# Fitting a minibinder to a charged, helical site on RsbRD

A surface that mixes oily patches with charges of both signs poses a difficult chemical problem. A binder must cover the nonpolar side chains, yet any charged group it shields from water needs a new partner. The target here, an RsbT co-antagonist protein RsbRD N-terminal domain-containing protein from Chlorobiaceae, presents such a surface, built mostly from helices.

Every structure and outcome below is computed, so effects on binding are plausible predictions rather than measurements.

The target sequence: MTRAWEQIVKENRNVLLERWTSSVVAMLPGGMSHGSLVATAIAEELGVLLDAVADRSMQAAEPIMRITRILAVQDIPPSKSLSILFMLKGMIEALPVECDHPCRDRLEELTLQAFDSYMKHRETIYQIKYDEARRKMHMALRRAEA

The starting binder, 75 residues with three helices: MTKEELEEYIERLIAELEDALRKARAPKLRGQIRRALAGARGVRDNDASFQELLNVAAVAITVLELFAREIERRQ

Modelled complex:
């Protein structure tokens, strides 16, 4: 059974995807263009995720995992990375049909899934960045002591 | 993980992407592999920043997961 909000998302897929992709890419650190490797990968996965938002028979967990991996390596706050479903909610609410209770529930569910995936990726990234910073500091301290 | 270790990891990702390109059939996936491979070769062949290496690695891993899903669908 297809809900009215799901049908509206499907009917407006290209406009929603264009707006959503532009907003997500805009939050990436400066110098990032729509043609970059990162922006292109994000755009492709947002398309997969948008289709899974509108169609519960599609697995949203996979594009969520892939998108959150890419976002977790960016030098941006976690709150920005996890806001991507809130961005979509706002864009759906600008359409002629309101994001109703089932629509909001869906987007909240996916945000919680994104949080879980993002945090797992972020744990790994923090360790990698911490090890690099520590190594640079040890090298600088050894020069100062020589 | 040091920058040098991440560079070594990028070399392994390049080898995996090259293998995936030989085996992938779907045109969209092949395009994704080619772009990831070009990015990985770019950061390998230049003095790329630590952040650029991380960006490439994240995309490459993502593309290799997509490749793994294509292989699973054939079985």
């Amino acid at each position: 059974m297809t809900r009215a909000w799901e049908q509206i998302v499907k009917e407006n897929r290209n406009v929603l995807l264009e707006r959503w992709t532009s907003s997500v890419v805009a939050m990436l650190p400066g110098g990032m263009s729509h043609g970059s490797l990162v922006a292109t990968a994000i755009a492709e996965e947002l398309g997969v995720l948008l289709d899974a938002v509108a169609d519960r028979s599609m697995q949203a967990a996979e594009p969520i995992m892939r998108i959150t991996r890419i976002l977790a390596v960016q030098d941006i706050p976690p709150s920005k990375s996890l806001s991507i479903l809130f961005m979509l909610k706002g864009m759906i609410e600008a359409l002629p049909v309101e994001c109703d209770h089932p629509c909001r529930d869906r987007l909240e569910e996916l945000t919680l899934q994104a949080f879980d995936s993002y945090m797992k990726h972020r744990e790994t990234i923090y360790q990698i960045k911490y090890d690099e910073a520590r190594r640079k500091m040890h090298m600088a301290l050894r020069r100062a002591e020589a | 993980m040091t920058k040098e270790e991440l560079e070594e990891y990028i070399e392994r990702l390049i080898a995996e992407l090259e293998d995936a390109l030989r085996k992938a059939r779907a045109p969209k996936l092949r395009g994704q592999i080619r772009r990831a491979l070009a990015g990985a070769r770019g950061v390998r062949d230049n003095d790329a920043s630590f952040q650029e290496l991380l960006n490439v690695a994240a995309v490459a891993i993502t593309v290799l997961e997509l490749f793994a899903r294509e292989i699973e669908r054939r079985q």

Each trial alters the incumbent, the best design so far, and changes carry forward only when the variant outperforms it. Changed residues always belong to the binder.

## Trial 1

Gln51→Met and Ile61→Leu both alter helix 3. Gln51 hydrogen-bonds to the target's Lys129 and Val73 backbone, while Ile61 rests against target Arg69. The modelled interface deteriorates sharply, and no reliable binding arrangement emerges. Methionine cannot reproduce glutamine's hydrogen bonds, although the leucine may share the blame.

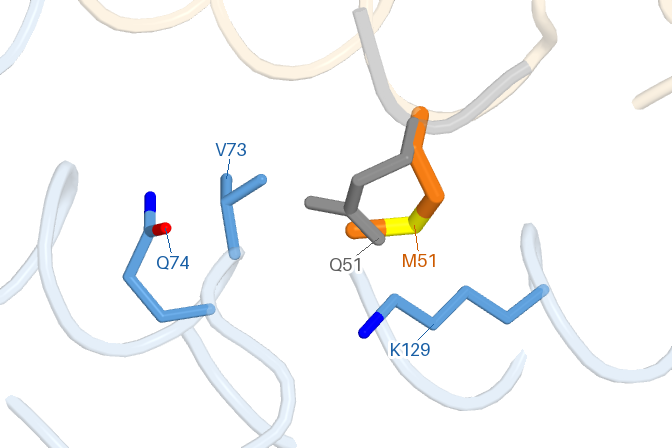
Gln51→Met near target Val73, Gln74 and Lys129, with the old side chain gray, the new one orange and target residues blue. Only one of the repeated predictions is pictured each time, with dashes for its possible hydrogen bonds; some don't hold up in repeat predictions, and the text doesn't count them.

## Trial 2

In helix 2, Lys28→Gln replaces a residue with no steady target contact, and Gln32→Arg one that hydrogen-bonds to target Glu44. The variant outperforms in silico and becomes the incumbent. Arg32 forms salt bridges with target Glu44 and Glu45, while Gln28 finds no lasting partner. Charge pairing is the likelier explanation, though neither change is tested alone.

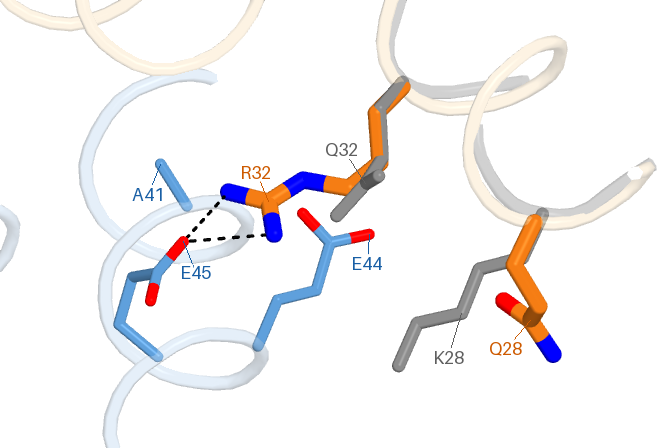
Gln32→Arg and Lys28→Gln, with target Ala41, Glu44 and Glu45.

## Trial 3

Val56→Ser comes with Ile61→Tyr. Val56 only grazes target Leu37, and Ile61 lies against target Arg69. This pair underperforms in silico. Both new side chains keep the same partners, so the contacts do not explain the loss.

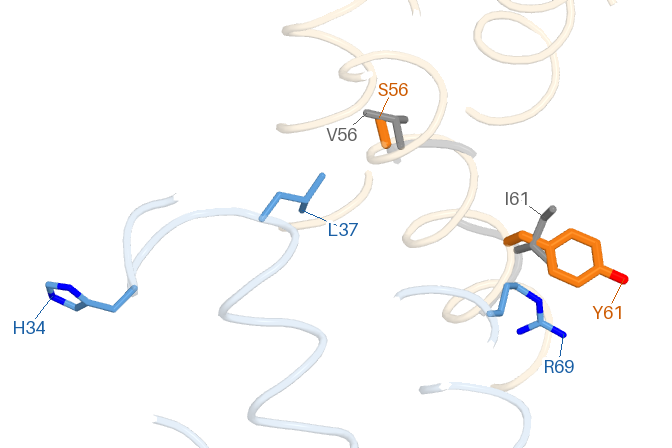
Ile61→Tyr and Val56→Ser, with target His34, Leu37 and Arg69.

## Trial 4

Thr2→Tyr and Glu65→Trp add aromatic rings. Thr2, in the opening loop, touches target Arg135; Glu65, in helix 3, touches target Met65 and forms a salt bridge with target Arg69. The variant underperforms badly in silico and cannot be placed with confidence. Losing the salt bridge is a plausible cause, as is the added bulk.

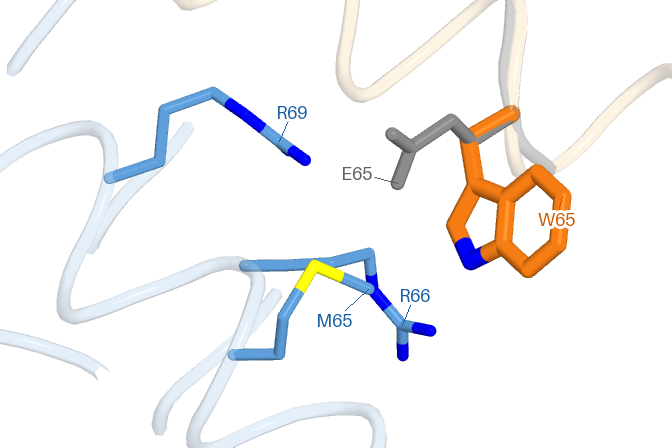
Glu65→Trp laid onto the incumbent's pose, beside target Met65, Arg66 and Arg69.

## Trial 5

Val59→Lys and Leu66→Glu add charges to helix 3. Val59 nestles among target Leu37, Val38 and Ala41, and Leu66 leans on target Arg66. The modelled interface deteriorates severely, leaving the binder's placement uncertain. Burying lysine in a nonpolar patch probably costs more than any attraction between the new glutamate and target Arg66 could repay.

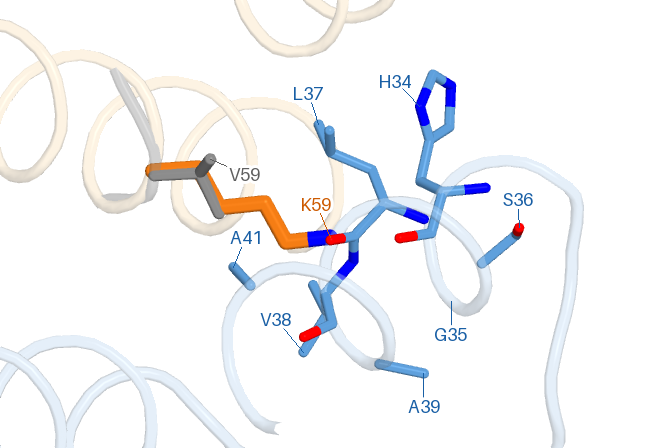
Val59→Lys laid onto the incumbent's pose, near target Leu37, Val38 and Ala41.

## Trial 6

The changes are Asn55→Met and Glu65→Gln. Asn55, in helix 3, touches target Val38 and hydrogen-bonds to target Gln74, while Glu65 pairs with target Arg69. In silico, the design underperforms by a wide margin and yields no dependable complex. Methionine gives up the amide and glutamine gives up the charge, and either loss could matter.

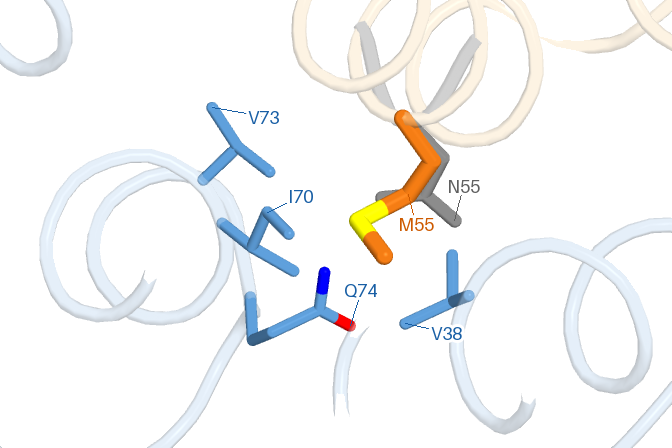
Asn55→Met laid onto the incumbent's pose, among target Val38, Ile70, Val73 and Gln74.

## Trial 7

Arg32→Leu is combined with Leu54→Gln. Arg32 bridges target Glu44 and Glu45, and Leu54, in helix 3, lies along target Lys129. The modelled interface deteriorates greatly, with no convincing docking. Leucine cannot pair with acids, and glutamine is probably a poorer match for lysine's hydrocarbon stem.

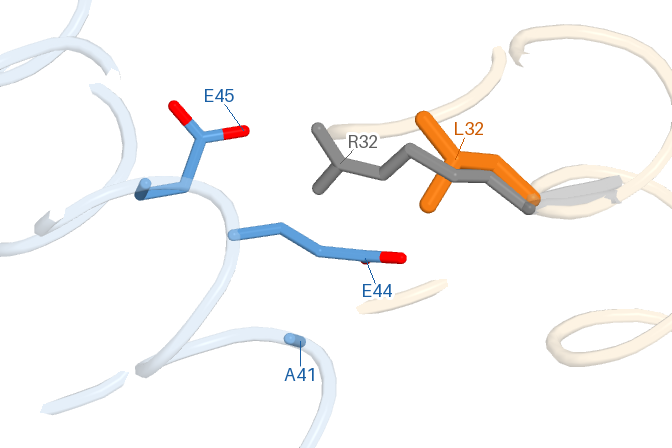
Arg32→Leu laid onto the incumbent's pose, facing target Ala41, Glu44 and Glu45.

## Trial 8

Arg32→His and Asn55→Tyr replace, respectively, the partner of target Glu44 and Glu45 and the partner of target Val38 and Gln74. The result underperforms heavily in silico, and its contacts cannot be trusted. Histidine is shorter than arginine and mostly neutral, while tyrosine may be too large for asparagine's place.

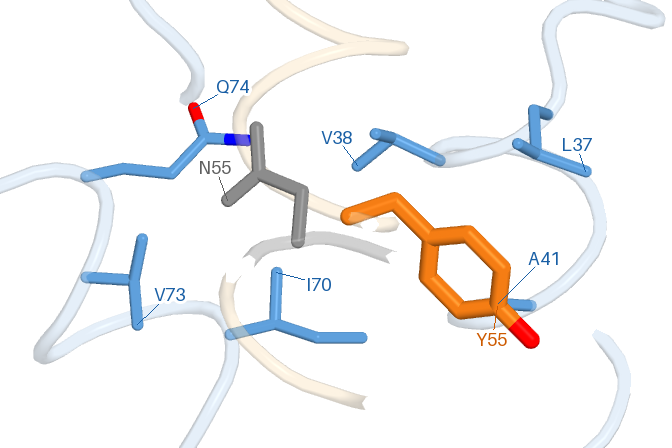
Asn55→Tyr among target Val38, Ile70, Val73 and Gln74.

## Trial 9

Thr2→Trp alters the loop contact with target Arg135, and Glu65→His the contacts with target Met65 and Arg69. The modelled interface deteriorates steeply, and no clear binding mode remains. As in trial 4, the missing negative charge is a suspect, but a ring at position 2 confounds the reading.

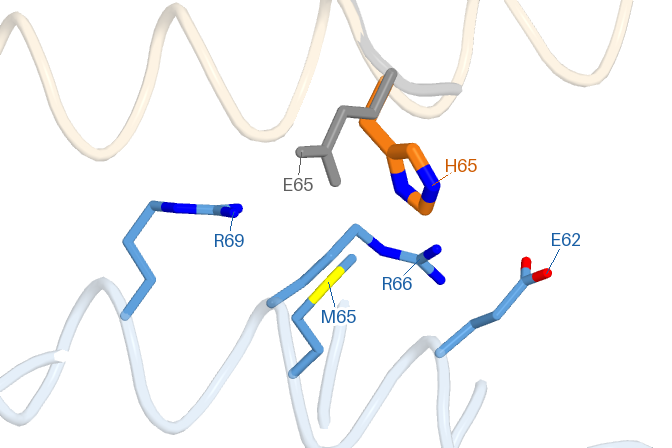
Glu65→His beside target Glu62, Met65, Arg66 and Arg69.

## Trial 10

Glu65→Arg, made alone, reverses the charge facing target Arg69. The variant underperforms drastically in silico, without a credible placement. Here position 65 is responsible, probably because a salt bridge gives way to repulsion from target Arg66 and Arg69.

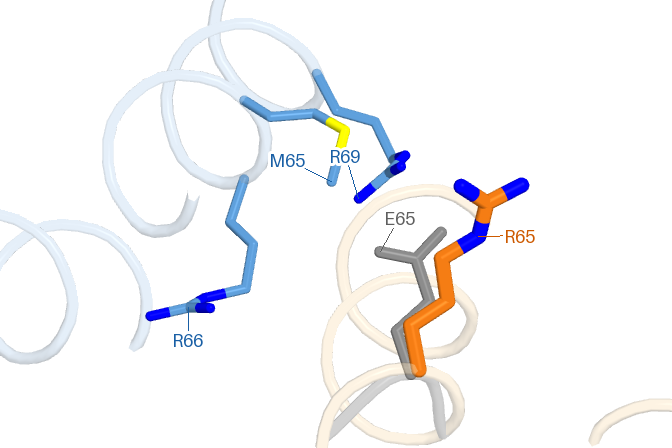
Glu65→Arg beside target Met65, Arg66 and Arg69.

## Trial 11

Thr2→Tyr now accompanies Ala58→Pro. Thr2 touches target Arg135, while Ala58, within helix 3, sits against target Arg69 and Val73. The modelled interface deteriorates greatly. Tyr2 additionally reaches target Asp131 and Pro58 target Ile70, but binder Asn55 loses target Val38 and binder Leu66 loses target Arg66. Proline lacks the backbone hydrogen that a helix needs and may distort this one.

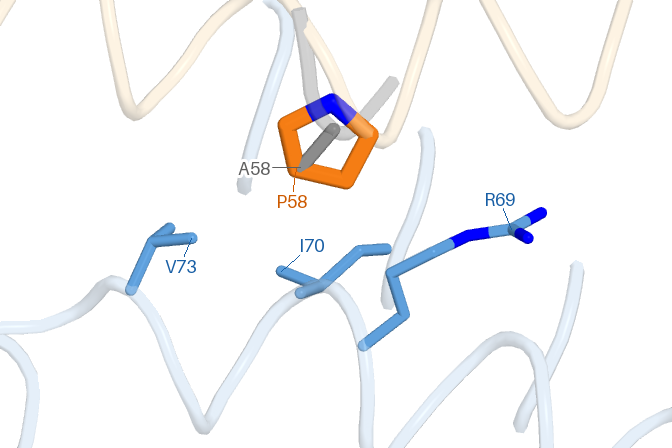
Ala58→Pro against target Arg69, Ile70 and Val73.

## Trial 12

Gln51→His is paired with Ala58→Lys. Gln51 hydrogen-bonds to target Val73 and Lys129, and Ala58 meets target Arg69 and Val73. In silico, the pair underperforms severely, leaving the complex ill-defined. A long, positive lysine may crowd this spot and repel the target arginine, and histidine may miss glutamine's hydrogen bonds.

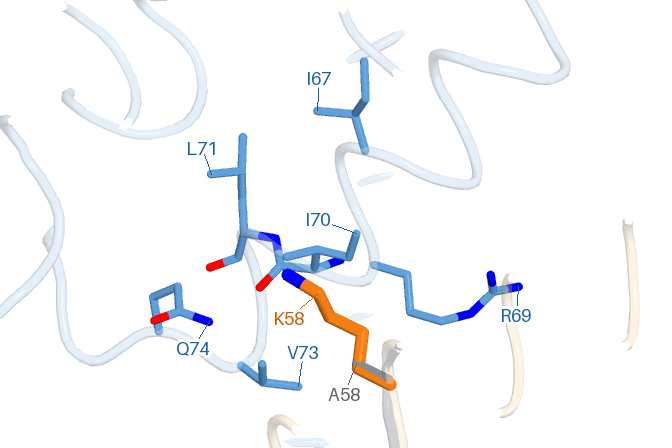
Ala58→Lys laid onto the incumbent's pose, near target Arg69, Ile70 and Val73.

## Trial 13

Leu54→Phe and Ile61→Pro replace residues that touch target Lys129 and Arg69, respectively. The modelled interface deteriorates sharply. Phe54 instead meets target Val73, Ile125 and Ile128, and Pro61 keeps its arginine contact, but binder Gln51 loses its hydrogen bond to target Lys129. As in trial 11, the binder's Arg69 approaches the like-charged target Arg66, suggesting that proline again disturbs helix 3. Phenylalanine's own effect remains unknown.

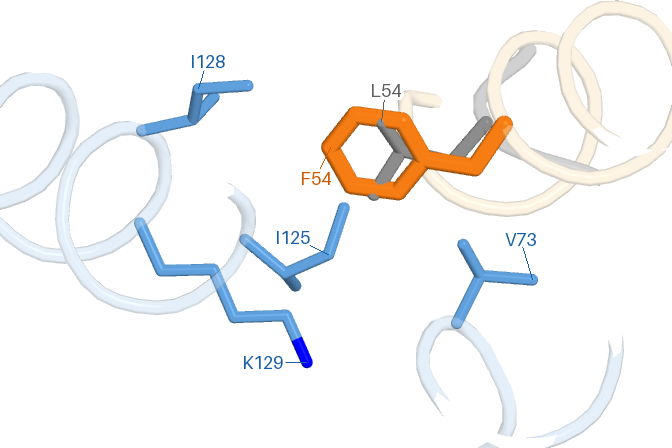
Leu54→Phe among target Val73, Ile125, Ile128 and Lys129.

## Trial 14

Phe50→Leu changes a residue early in helix 3 that touches target Ile128 and Glu132. The modelled interface improves, and Leu50 joins the incumbent. It keeps both contacts and adds target Lys129. Binder Leu54 gains target Val73 and Ile128, and binder Ala58 gains target Ile70, although binder Thr2 leaves target Arg135. The smaller side chain probably lets the helix settle more snugly.

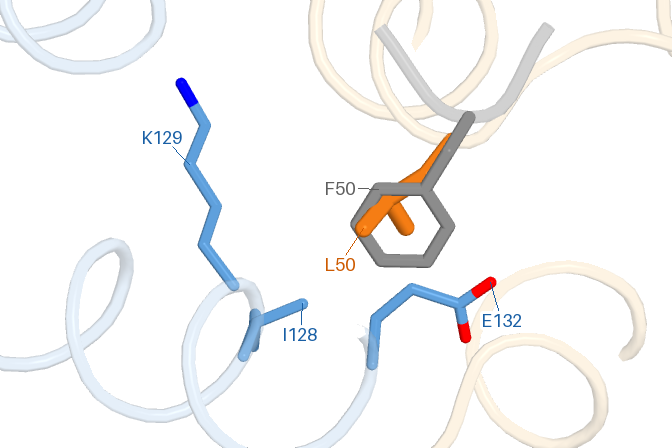
Phe50→Leu beside target Ile128, Lys129 and Glu132.

## Trial 15

Glu65→Asp shortens the acid paired with target Arg69, and Leu66→Phe enlarges the side chain resting on target Arg66. Together they outperform in silico, and both are kept. Asp65 switches its salt bridge to target Arg66, which Phe66 also touches. Binder Thr62 trades a hydrogen bond to target Arg69 for one to the backbone of target Arg66. Gathering interactions around that arginine may explain the gain.

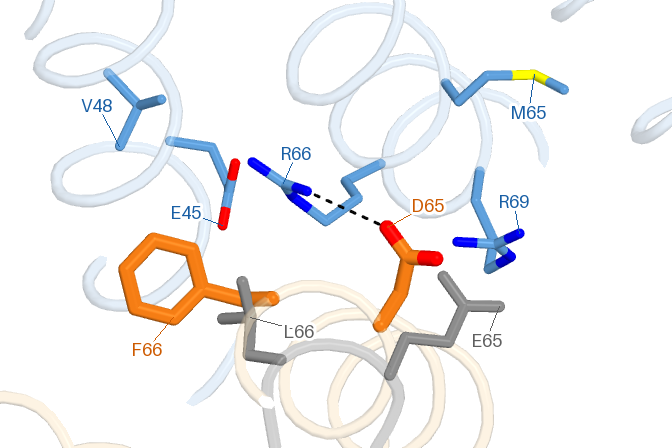
Glu65→Asp and Leu66→Phe, with target Glu45, Val48, Met65, Arg66 and Arg69.

## Trial 16

Thr62→Asp replaces a helix 3 residue that touches target Glu45, Arg66 and Ile70 and hydrogen-bonds to that arginine's backbone. The variant underperforms greatly in silico. Asp62 gains a salt bridge with target Arg69 but loses the hydrogen bond and the contacts with target Glu45 and Ile70. The new ion pair apparently cannot offset those losses or the cost of placing an acid near a glutamate.

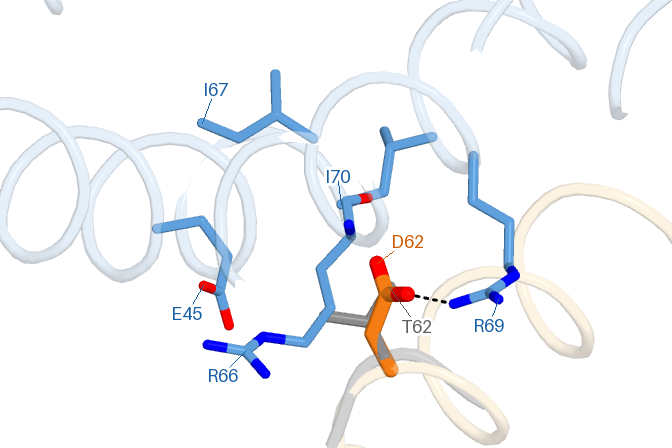
Thr62→Asp among target Glu45, Arg66, Arg69 and Ile70.

## Trial 17

Asp65→Glu lengthens the acid now paired with target Arg66, leaving binder Phe66 in place. The modelled interface deteriorates, so Asp65 stays. Glu65 returns to target Arg69. Since the charge is unchanged, reach seems to decide the partner, and aspartate is favored, at least alongside Phe66.

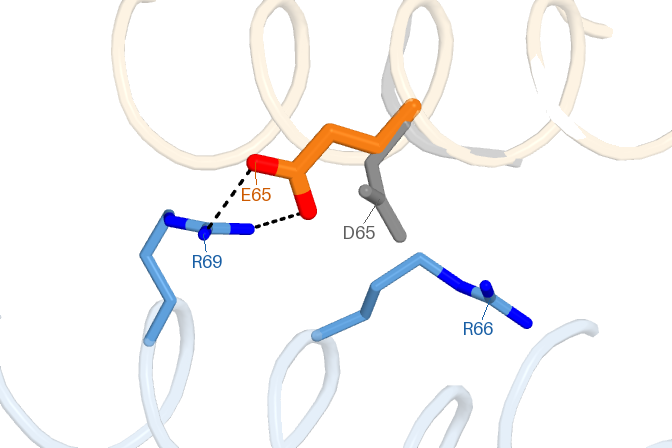
Asp65→Glu with target Arg66 and Arg69.

## Trial 18

Asn55→Met is combined with Asp65→Ser. Asn55 contacts target Val38 and Gln74, and Asp65 pairs with target Arg66. The design underperforms badly in silico, with no trustworthy docking. As in trial 6, an amide and an acid disappear together, so either loss could be the cause.

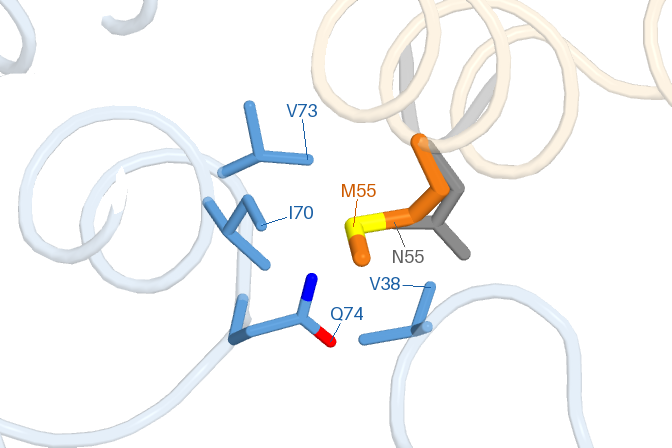
Asn55→Met laid onto the incumbent's pose, near target Val38, Ile70, Val73 and Gln74.

## What this target wants from a binder

The best design comes from trial 15 and carries Lys28→Gln, Gln32→Arg, Phe50→Leu, Glu65→Asp and Leu66→Phe. It far outperforms the starting design in silico, and its interface is predicted with confidence.

Its sequence: MTKEELEEYIERLIAELEDALRKARAPQLRGRIRRALAGARGVRDNDASLQELLNVAAVAITVLDFFAREIERRQ

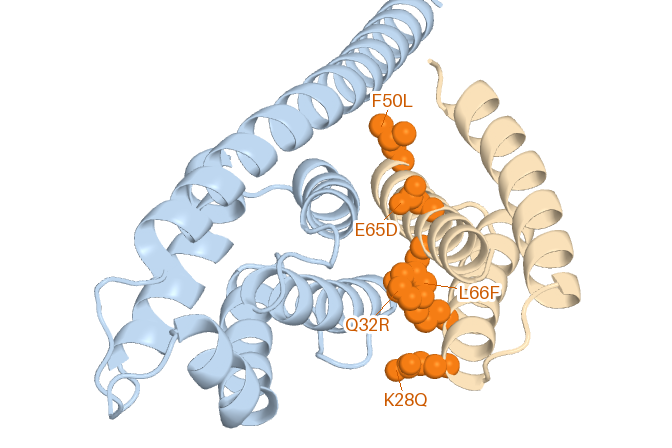
The final complex, with the target pale blue, the binder pale orange and side chains that differ from the start as orange spheres.

The predictions favor a helix 3 with compact nonpolar side chains. Leu50 and Leu54 cover target Ile128 and Lys129, Ala58 fits against target Ile70 and Val73, and Val59 meets target Leu37, Val38 and Ala41. Between them, neutral Gln51, Asn55 and Thr62 supply hydrogen bonds, including some to the target's backbone.

Around this strip, they favor matched charges: binder Arg32 and Arg35 facing the target's Glu44 and Glu45 patch, and a short acid at position 65 facing target Arg66, with binder Phe66 alongside. The evidence is cleanest at positions 50, 62 and 65, where single changes were tested; the rest relies on paired changes or modelled contacts.

The predictions argue against removing the acid at 65 or adding one at 62. More tentatively, they disfavor lysine at 58 or 59, loss of the amides at 51 and 55, and proline within helix 3.